Mutating a minibinder against a putative Fis-like DNA-binding protein

The target, a putative Fis-like DNA-binding protein from Gammaproteobacteria: MPLATIKSTEHLTLRACVEKTLQDYFAHLDGAHVNDVYNLVLSEVEAPLFASVMQHVQGNQTRASEMLGLNRGTLRKKLKQYNLL

The starting minibinder, 93 residues long: SQAERDAREARRLRKTLNRLVRKLNRREGEMPQPRADAAFARMSPADQELFRRAQRGEPMSLAELKRALKIVQRLMFLAALDRNIQAHREAAQ

Predicted structure:
Amino acid sequence: MPLATIKSTEHLTLRACVEKTLQDYFAHLDGAHVNDVYNLVLSEVEAPLFASVMQHVQGNQTRASEMLGLNRGTLRKKLKQYNLL
Amino acid sequence: SQAERDAREARRLRKTLNRLVRKLNRREGEMPQPRADAAFARMSPADQELFRRAQRGEPMSLAELKRALKIVQRLMFLAALDRNIQAHREAAQ
Repeated sequence: MPLATIKSTEHLTLRACVEKTLQDYFAHLDGAHVNDVYNLVLSEVEAPLFASVMQHVQGNQTRASEMLGLNRGTLRKKLKQYNLL
Repeated sequence: SQAERDAREARRLRKTLNRLVRKLNRREGEMPQPRADAAFARMSPADQELFRRAQRGEPMSLAELKRALKIVQRLMFLAALDRNIQAHREAAQ
């Protein structure tokens, strides 16, 4: 087996998943100009993160802000962005 | 003028959209895409119809082109995720 195949038989980590998915995505763009890849990728993680924390704290924004390490203003902006308010 | 800039942007975005839709369609029949399919199913009916209009090559405003590109980009990214996960499963077998 080639060395690259040895890595693919391990458990898929979040970092490796993001890296390999982006490599494939960029290859399929084939030079097309796109924007906002930051939000494309980050929203796939942030949406479930905020949803899970809000469920855990039963909607308590003060507890959520403390748990996430975000100030209340930033938290509320993110919650609005993901339709969790 | 702003109208001329908007027209140029719309033409450029239409070319990009058509190119990405073709790439997305080419792969649809080759491999299951459960995450991309689930994301599409959860989209609003308006967004689903906008994507279908993009597939049919129908005329779109600049605002519609921008939104269709976001939809197509997301579906392409999730299809890449589906391919990555499938490749991982095959390597484990």

The site combined helical target residues, including Thr21, Asp24, Tyr25, His28, Leu40 and Glu44, with loops around Leu12 and from Asp30 to Val34. The binder met it mainly through helices 1 and 4. Below, mutated residues belong to the binder and their contact partners to the target. Every structure and binding effect described here was computed rather than measured.

1. The first candidate combined Ala80 to Glu, Arg83 to Trp and Asn84 to Tyr in helix 4. Ala80 had rested against Asp24 and Tyr25, Arg83 had engaged Asp24 and His28, and Asn84 had hydrogen-bonded to Thr21 and the Cys17 backbone. The candidate underperformed the starting design in silico and was dropped. It could not be placed reliably on the target, so no contacts were available to explain the loss.

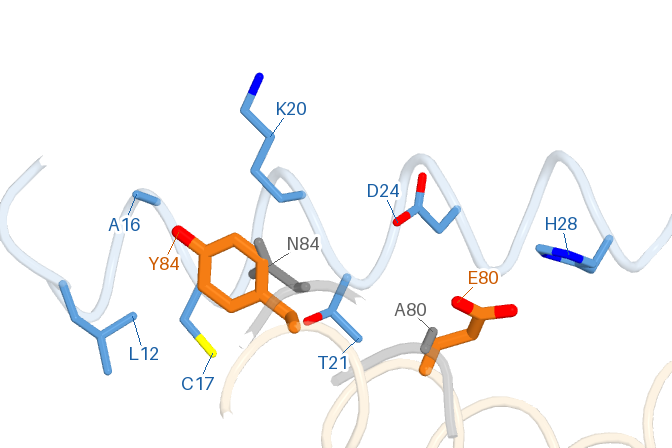
Asn84 to Tyr and Ala80 to Glu near target Cys17, Thr21 and Asp24, with old side chains gray, new ones orange and target residues blue. In every panel, a dashed line is a polar contact in that particular model; the text goes by what most predictions agree on, which may be fewer bonds.

2. Gln73 to Met changed a helix 4 residue that touched Val34 and hydrogen-bonded to Tyr25 and the Asn35 backbone. Predicted binding was about the same, and the starting design remained the incumbent. Methionine bonded to Tyr25 through its own backbone, while binder Leu78 gained contact with target Glu44, perhaps offsetting the lost interactions.

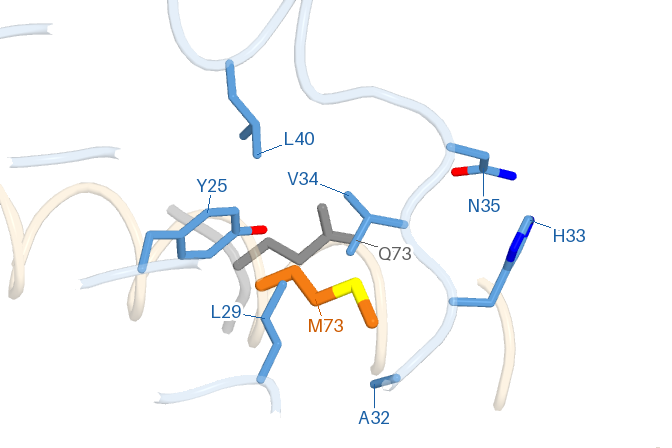
Gln73 to Met near target Tyr25, Val34 and Asn35.

3. Ala80 to Tyr enlarged the small side chain facing Asp24 and Tyr25. The mutation was computed to be unfavorable and was discarded. Tyrosine added a hydrogen bond to His28, but binder Arg83 lost its salt bridge to Asp24 and binder Gln73 its bonds to Tyr25 and Asn35. The bulky ring probably disturbed its neighbors.

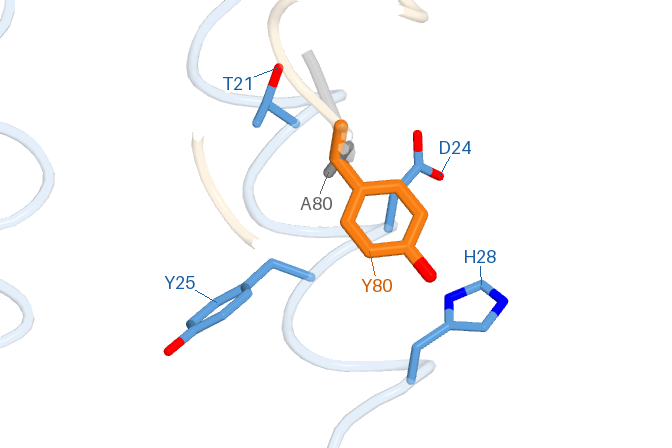
Ala80 to Tyr beside target Asp24, Tyr25 and His28.

4. Gln73 to His replaced the amide contacting Tyr25, Val34 and Asn35 with a ring. This candidate was predicted to bind better and became the incumbent. Histidine kept the Tyr25 hydrogen bond and the Val34 contact while also reaching Leu40, and binder Met76 gained contact with Leu29. A flat, polar ring may have suited this spot by combining hydrogen bonding with packing.

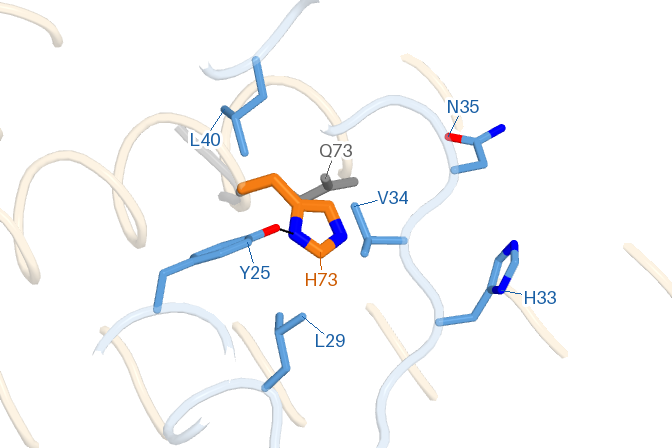
Gln73 to His among target Tyr25, Val34 and Leu40.

5. Arg83 to Thr shortened a residue that formed a salt bridge with Asp24 and a hydrogen bond with His28. Predicted binding was weaker, so arginine stayed. Threonine made no lasting target contact, presumably for lack of reach. Binder Arg27 paired with Asp24 instead, but gave up its own bond to His28.

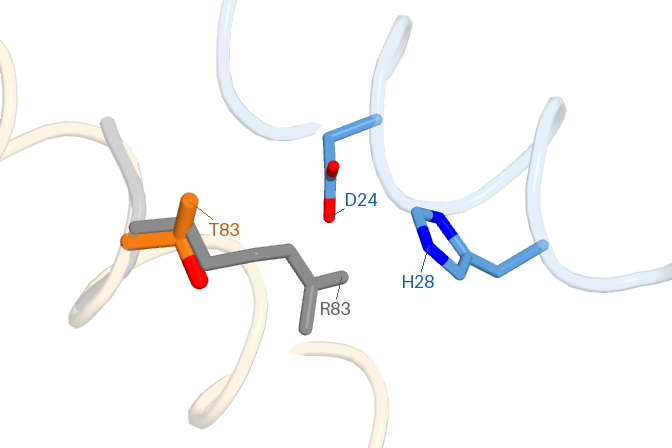
Arg83 to Thr opposite target Asp24 and His28.

6. His73 to Leu put a nonpolar side chain where the ring had met Tyr25, Val34 and Leu40. It was inferior by the score and was set aside. Leucine still touched Val34, but missed Leu40 and bonded to Tyr25 only through its own backbone. Hydrophobicity alone apparently could not match histidine.

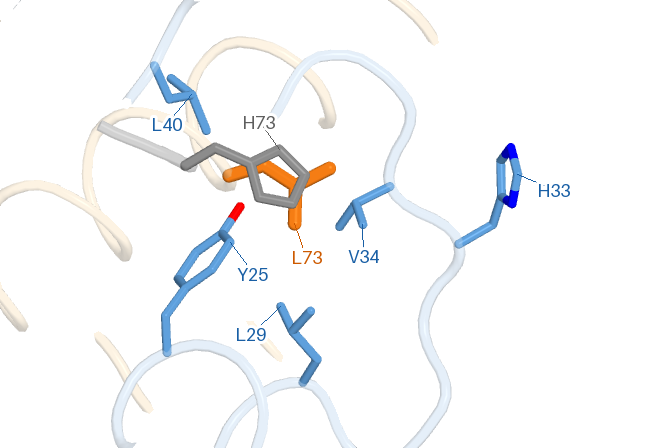
His73 to Leu near target Tyr25, Val34 and Leu40.

7. Arg27 to Met, in a binder loop, came with His73 to Ala and Asn84 to Thr. Arg27 had bonded to His28, His73 to Tyr25, and Asn84 to Cys17 and Thr21. The combination underperformed in silico, leaving the incumbent in place. Met27 touched His28 without a hydrogen bond, Ala73 scarcely reached the target, and Thr84 bonded to Thr21. Lost polar contacts may have mattered, though this candidate could not separate the three effects.

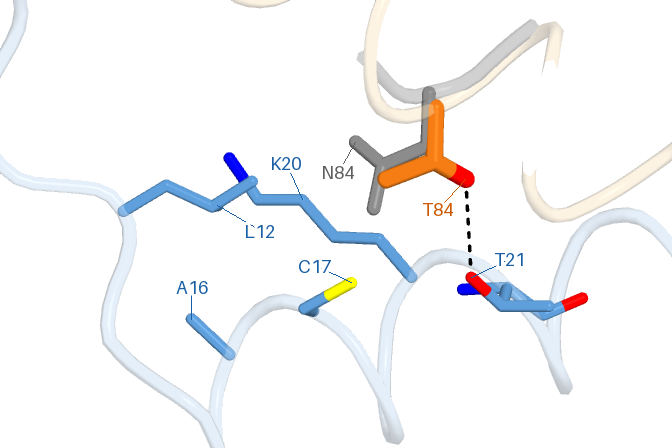
Asn84 to Thr near target Cys17, Lys20 and Thr21.

8. Leu20 to Met and Lys23 to Ile in helix 1 accompanied His88 to Leu in helix 4. Leu20 had grazed Leu29 and Ala32, Lys23 had paired with Asp30, and His88 had touched His11 and Leu12 while bonding to the Glu10 backbone. Predicted binding was far weaker, and all three were dropped. No trustworthy arrangement of the complex emerged, so blaming the removal of two polar anchors would be conjecture.

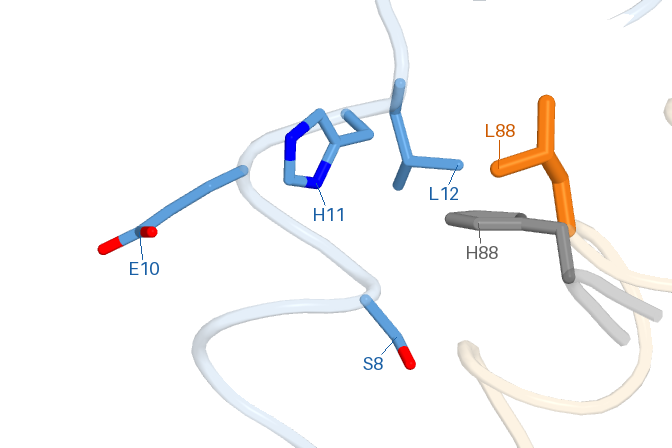
His88 to Leu beside target Glu10, His11 and Leu12.

9. Leu81 to Val trimmed a helix 4 residue that only brushed Cys17 and Thr21. The candidate was predicted to bind worse and was not kept. Valine settled against Thr21, while binder Arg27 lost its packing against His28. These contacts explained little, although valine's lower helix propensity could have contributed.

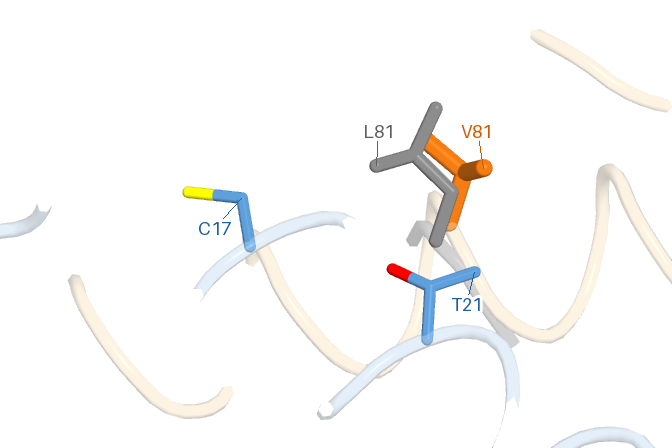
Leu81 to Val near target Cys17 and Thr21.

10. Asn84 to Thr, now alone, altered the residue that touched target Lys20 and bonded to Thr21 and the Cys17 backbone. It outperformed the incumbent in silico and was carried forward with His73. Threonine retained only the Thr21 hydrogen bond, so added contacts did not explain the gain. Its less flexible side chain may have made that bond at lower cost.

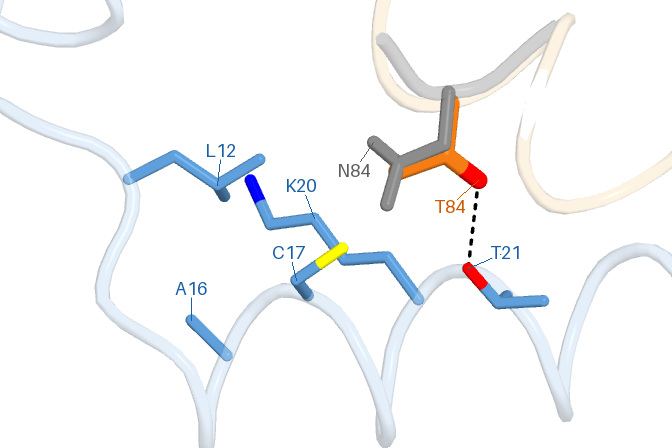
Asn84 to Thr with target Cys17, Lys20 and Thr21.

11. Arg19 to Ile removed a charge from helix 1, where the arginine by then made only glancing contact with Ala32. The mutation was computed to be roughly neutral and was not adopted. Isoleucine found no steady partner, suggesting that neither residue contributed much in this setting.

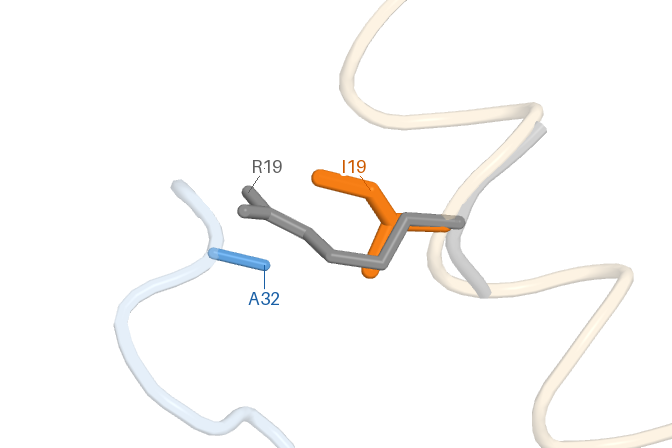
Arg19 to Ile near target Ala32.

12. Thr16 to Ser took a methyl group from a helix 1 residue at the fringe of Ala32 and His33. Predicted binding was essentially unchanged, and the incumbent stood. Serine lay against both and bonded to the His33 backbone, while binder Arg12 and Leu13 also reached His33. Binder Lys23 lost its Asp30 salt bridge and binder Arg83 its His28 hydrogen bond, possibly cancelling those gains.

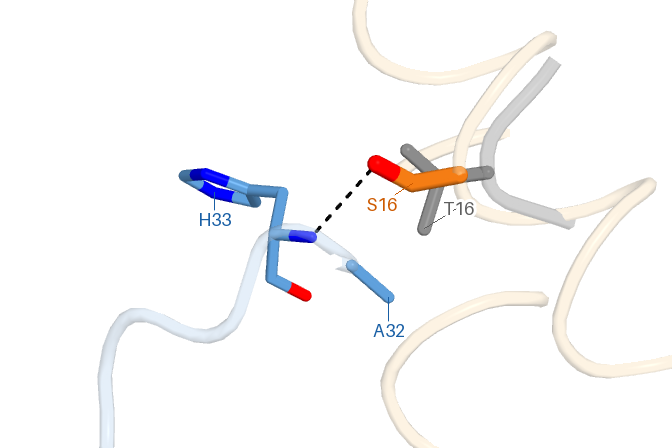
Thr16 to Ser beside target Ala32 and His33.

13. Arg83 to Tyr exchanged the charged partner of Asp24 and His28 for an aromatic ring. The result was inferior by the score, and arginine was retained. Tyrosine touched Asp24 but could not complement its charge, a likely reason for the decline. Binder Arg27 again picked up Asp24, apparently without compensating.

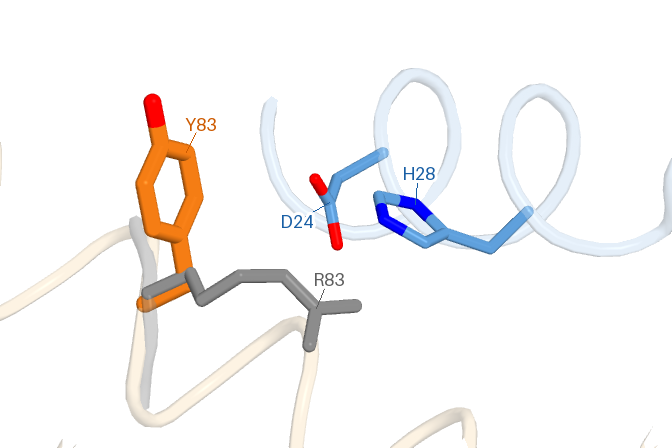
Arg83 to Tyr opposite target Asp24 and His28.

14. Leu13 to Ser, Thr16 to Ser and Arg19 to Ile were combined in helix 1. Leu13 had no persistent target contact, while Thr16 skimmed Ala32 and His33, and Arg19 skimmed Ala32. This candidate was superior by the score and became the incumbent. Ser16 and Ile19 both met Ala32, Ser16 bonded to the His33 backbone, and binder Arg12 touched His33, while Ser13 remained without a partner. The helix may have fitted the target loop more closely. Two of these mutations had been neutral singly and Leu13 to Ser was never tested alone, so the credit belonged to the set.

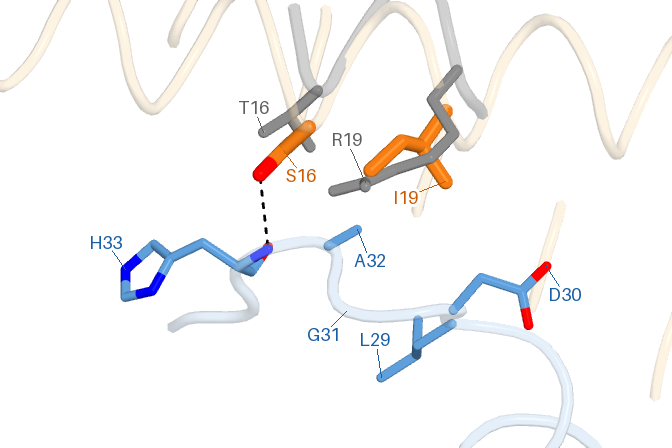
Arg19 to Ile and Thr16 to Ser along target Leu29 through His33.

15. Leu20 to Ser placed a small polar group where leucine now nestled against Leu29 and Ala32. Predicted binding weakened, so leucine stayed. Serine hardly reached Ala32, and binder Ser16 also lost its packing there. Leucine's nonpolar bulk probably helped seat helix 1.

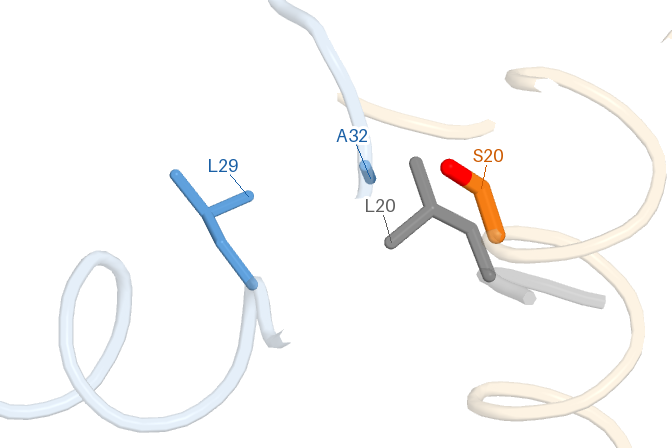
Leu20 to Ser near target Leu29 and Ala32.

16. Phe77 to Tyr, Leu78 to Arg and Arg83 to Asn came together in helix 4. Phe77 had lain among Thr21, Leu22, Tyr25, Leu40, Val41 and Glu44, Leu78 had grazed Glu44, and Arg83 had paired with Asp24 and touched His28. The set was computed to be unfavorable and was discarded. Tyr77 lost Leu22, Arg78 formed a salt bridge with Glu44, and Asn83 held Asp24 by a hydrogen bond alone. A hydroxyl in a largely nonpolar pocket or the missing charge at 83 could have been responsible.

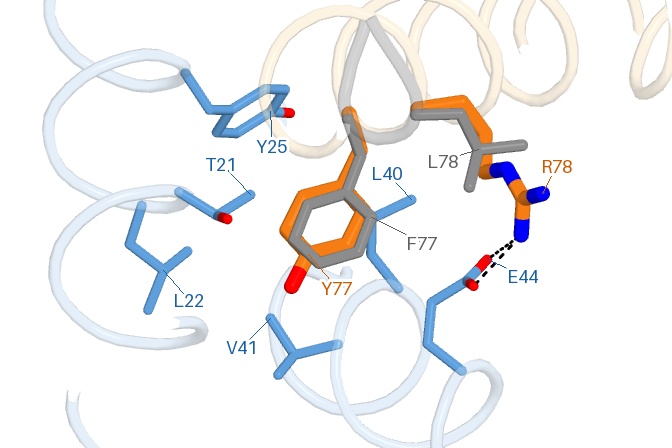
Phe77 to Tyr and Leu78 to Arg near target Leu22, Tyr25, Leu40 and Glu44.

17. His73 to Lys replaced the ring that touched Val34 and bonded to Tyr25 and the His33 backbone. The candidate was predicted to bind worse, and histidine remained. Lysine kept Val34 and bonded to Asn35 but left Tyr25, suggesting that the new bonds were a poor trade.

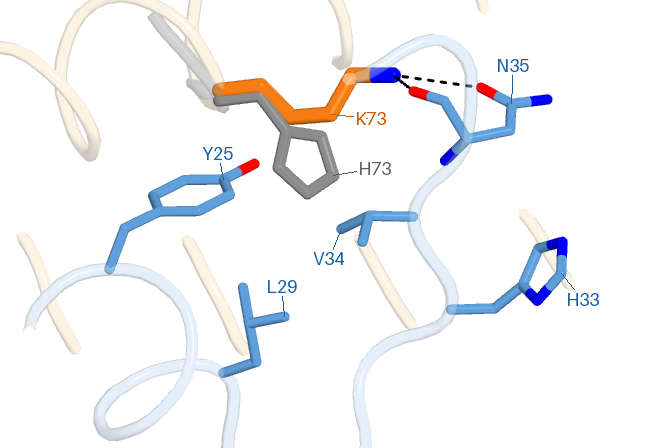
His73 to Lys near target Tyr25, Val34 and Asn35.

The best design overall was candidate 14, which was predicted to bind far better than the start. It carried Leu13 to Ser, Thr16 to Ser, Arg19 to Ile, Gln73 to His and Asn84 to Thr.

Its sequence: SQAERDAREARRSRKSLNILVRKLNRREGEMPQPRADAAFARMSPADQELFRRAQRGEPMSLAELKRALKIVHRLMFLAALDRTIQAHREAAQ

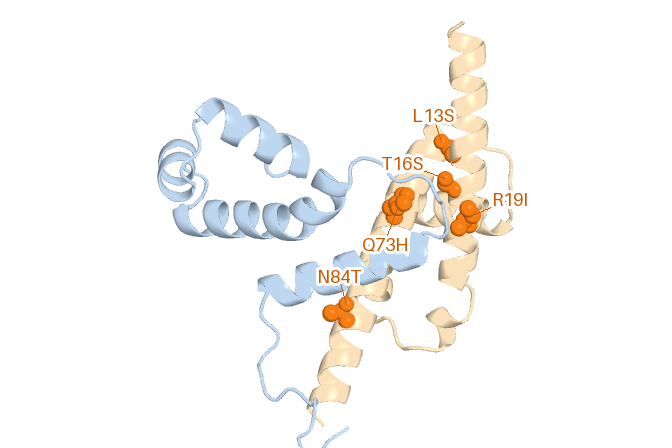
The final complex, with the target pale blue, the binder pale orange and side chains that differ from the start as orange spheres.

The predictions favored an interface carried by binder helix 4. There they preferred histidine at 73 for Tyr25 and Val34, small alanine over tyrosine at 80, a long, positive arginine at 83 for Asp24, and compact threonine at 84 for Thr21. Binder Phe77 made the broadest contact, although it was never mutated alone, and neither were the binder's polar anchors Lys23 and His88. On helix 1, the predictions favored nonpolar Leu20 against target Leu29 and Ala32, with binder Ser13, Ser16 and Ile19 taken as a group. They argued against crowding position 80, removing the charge at 83, replacing histidine with leucine or lysine at 73, and shrinking the leucines at 20 or 81.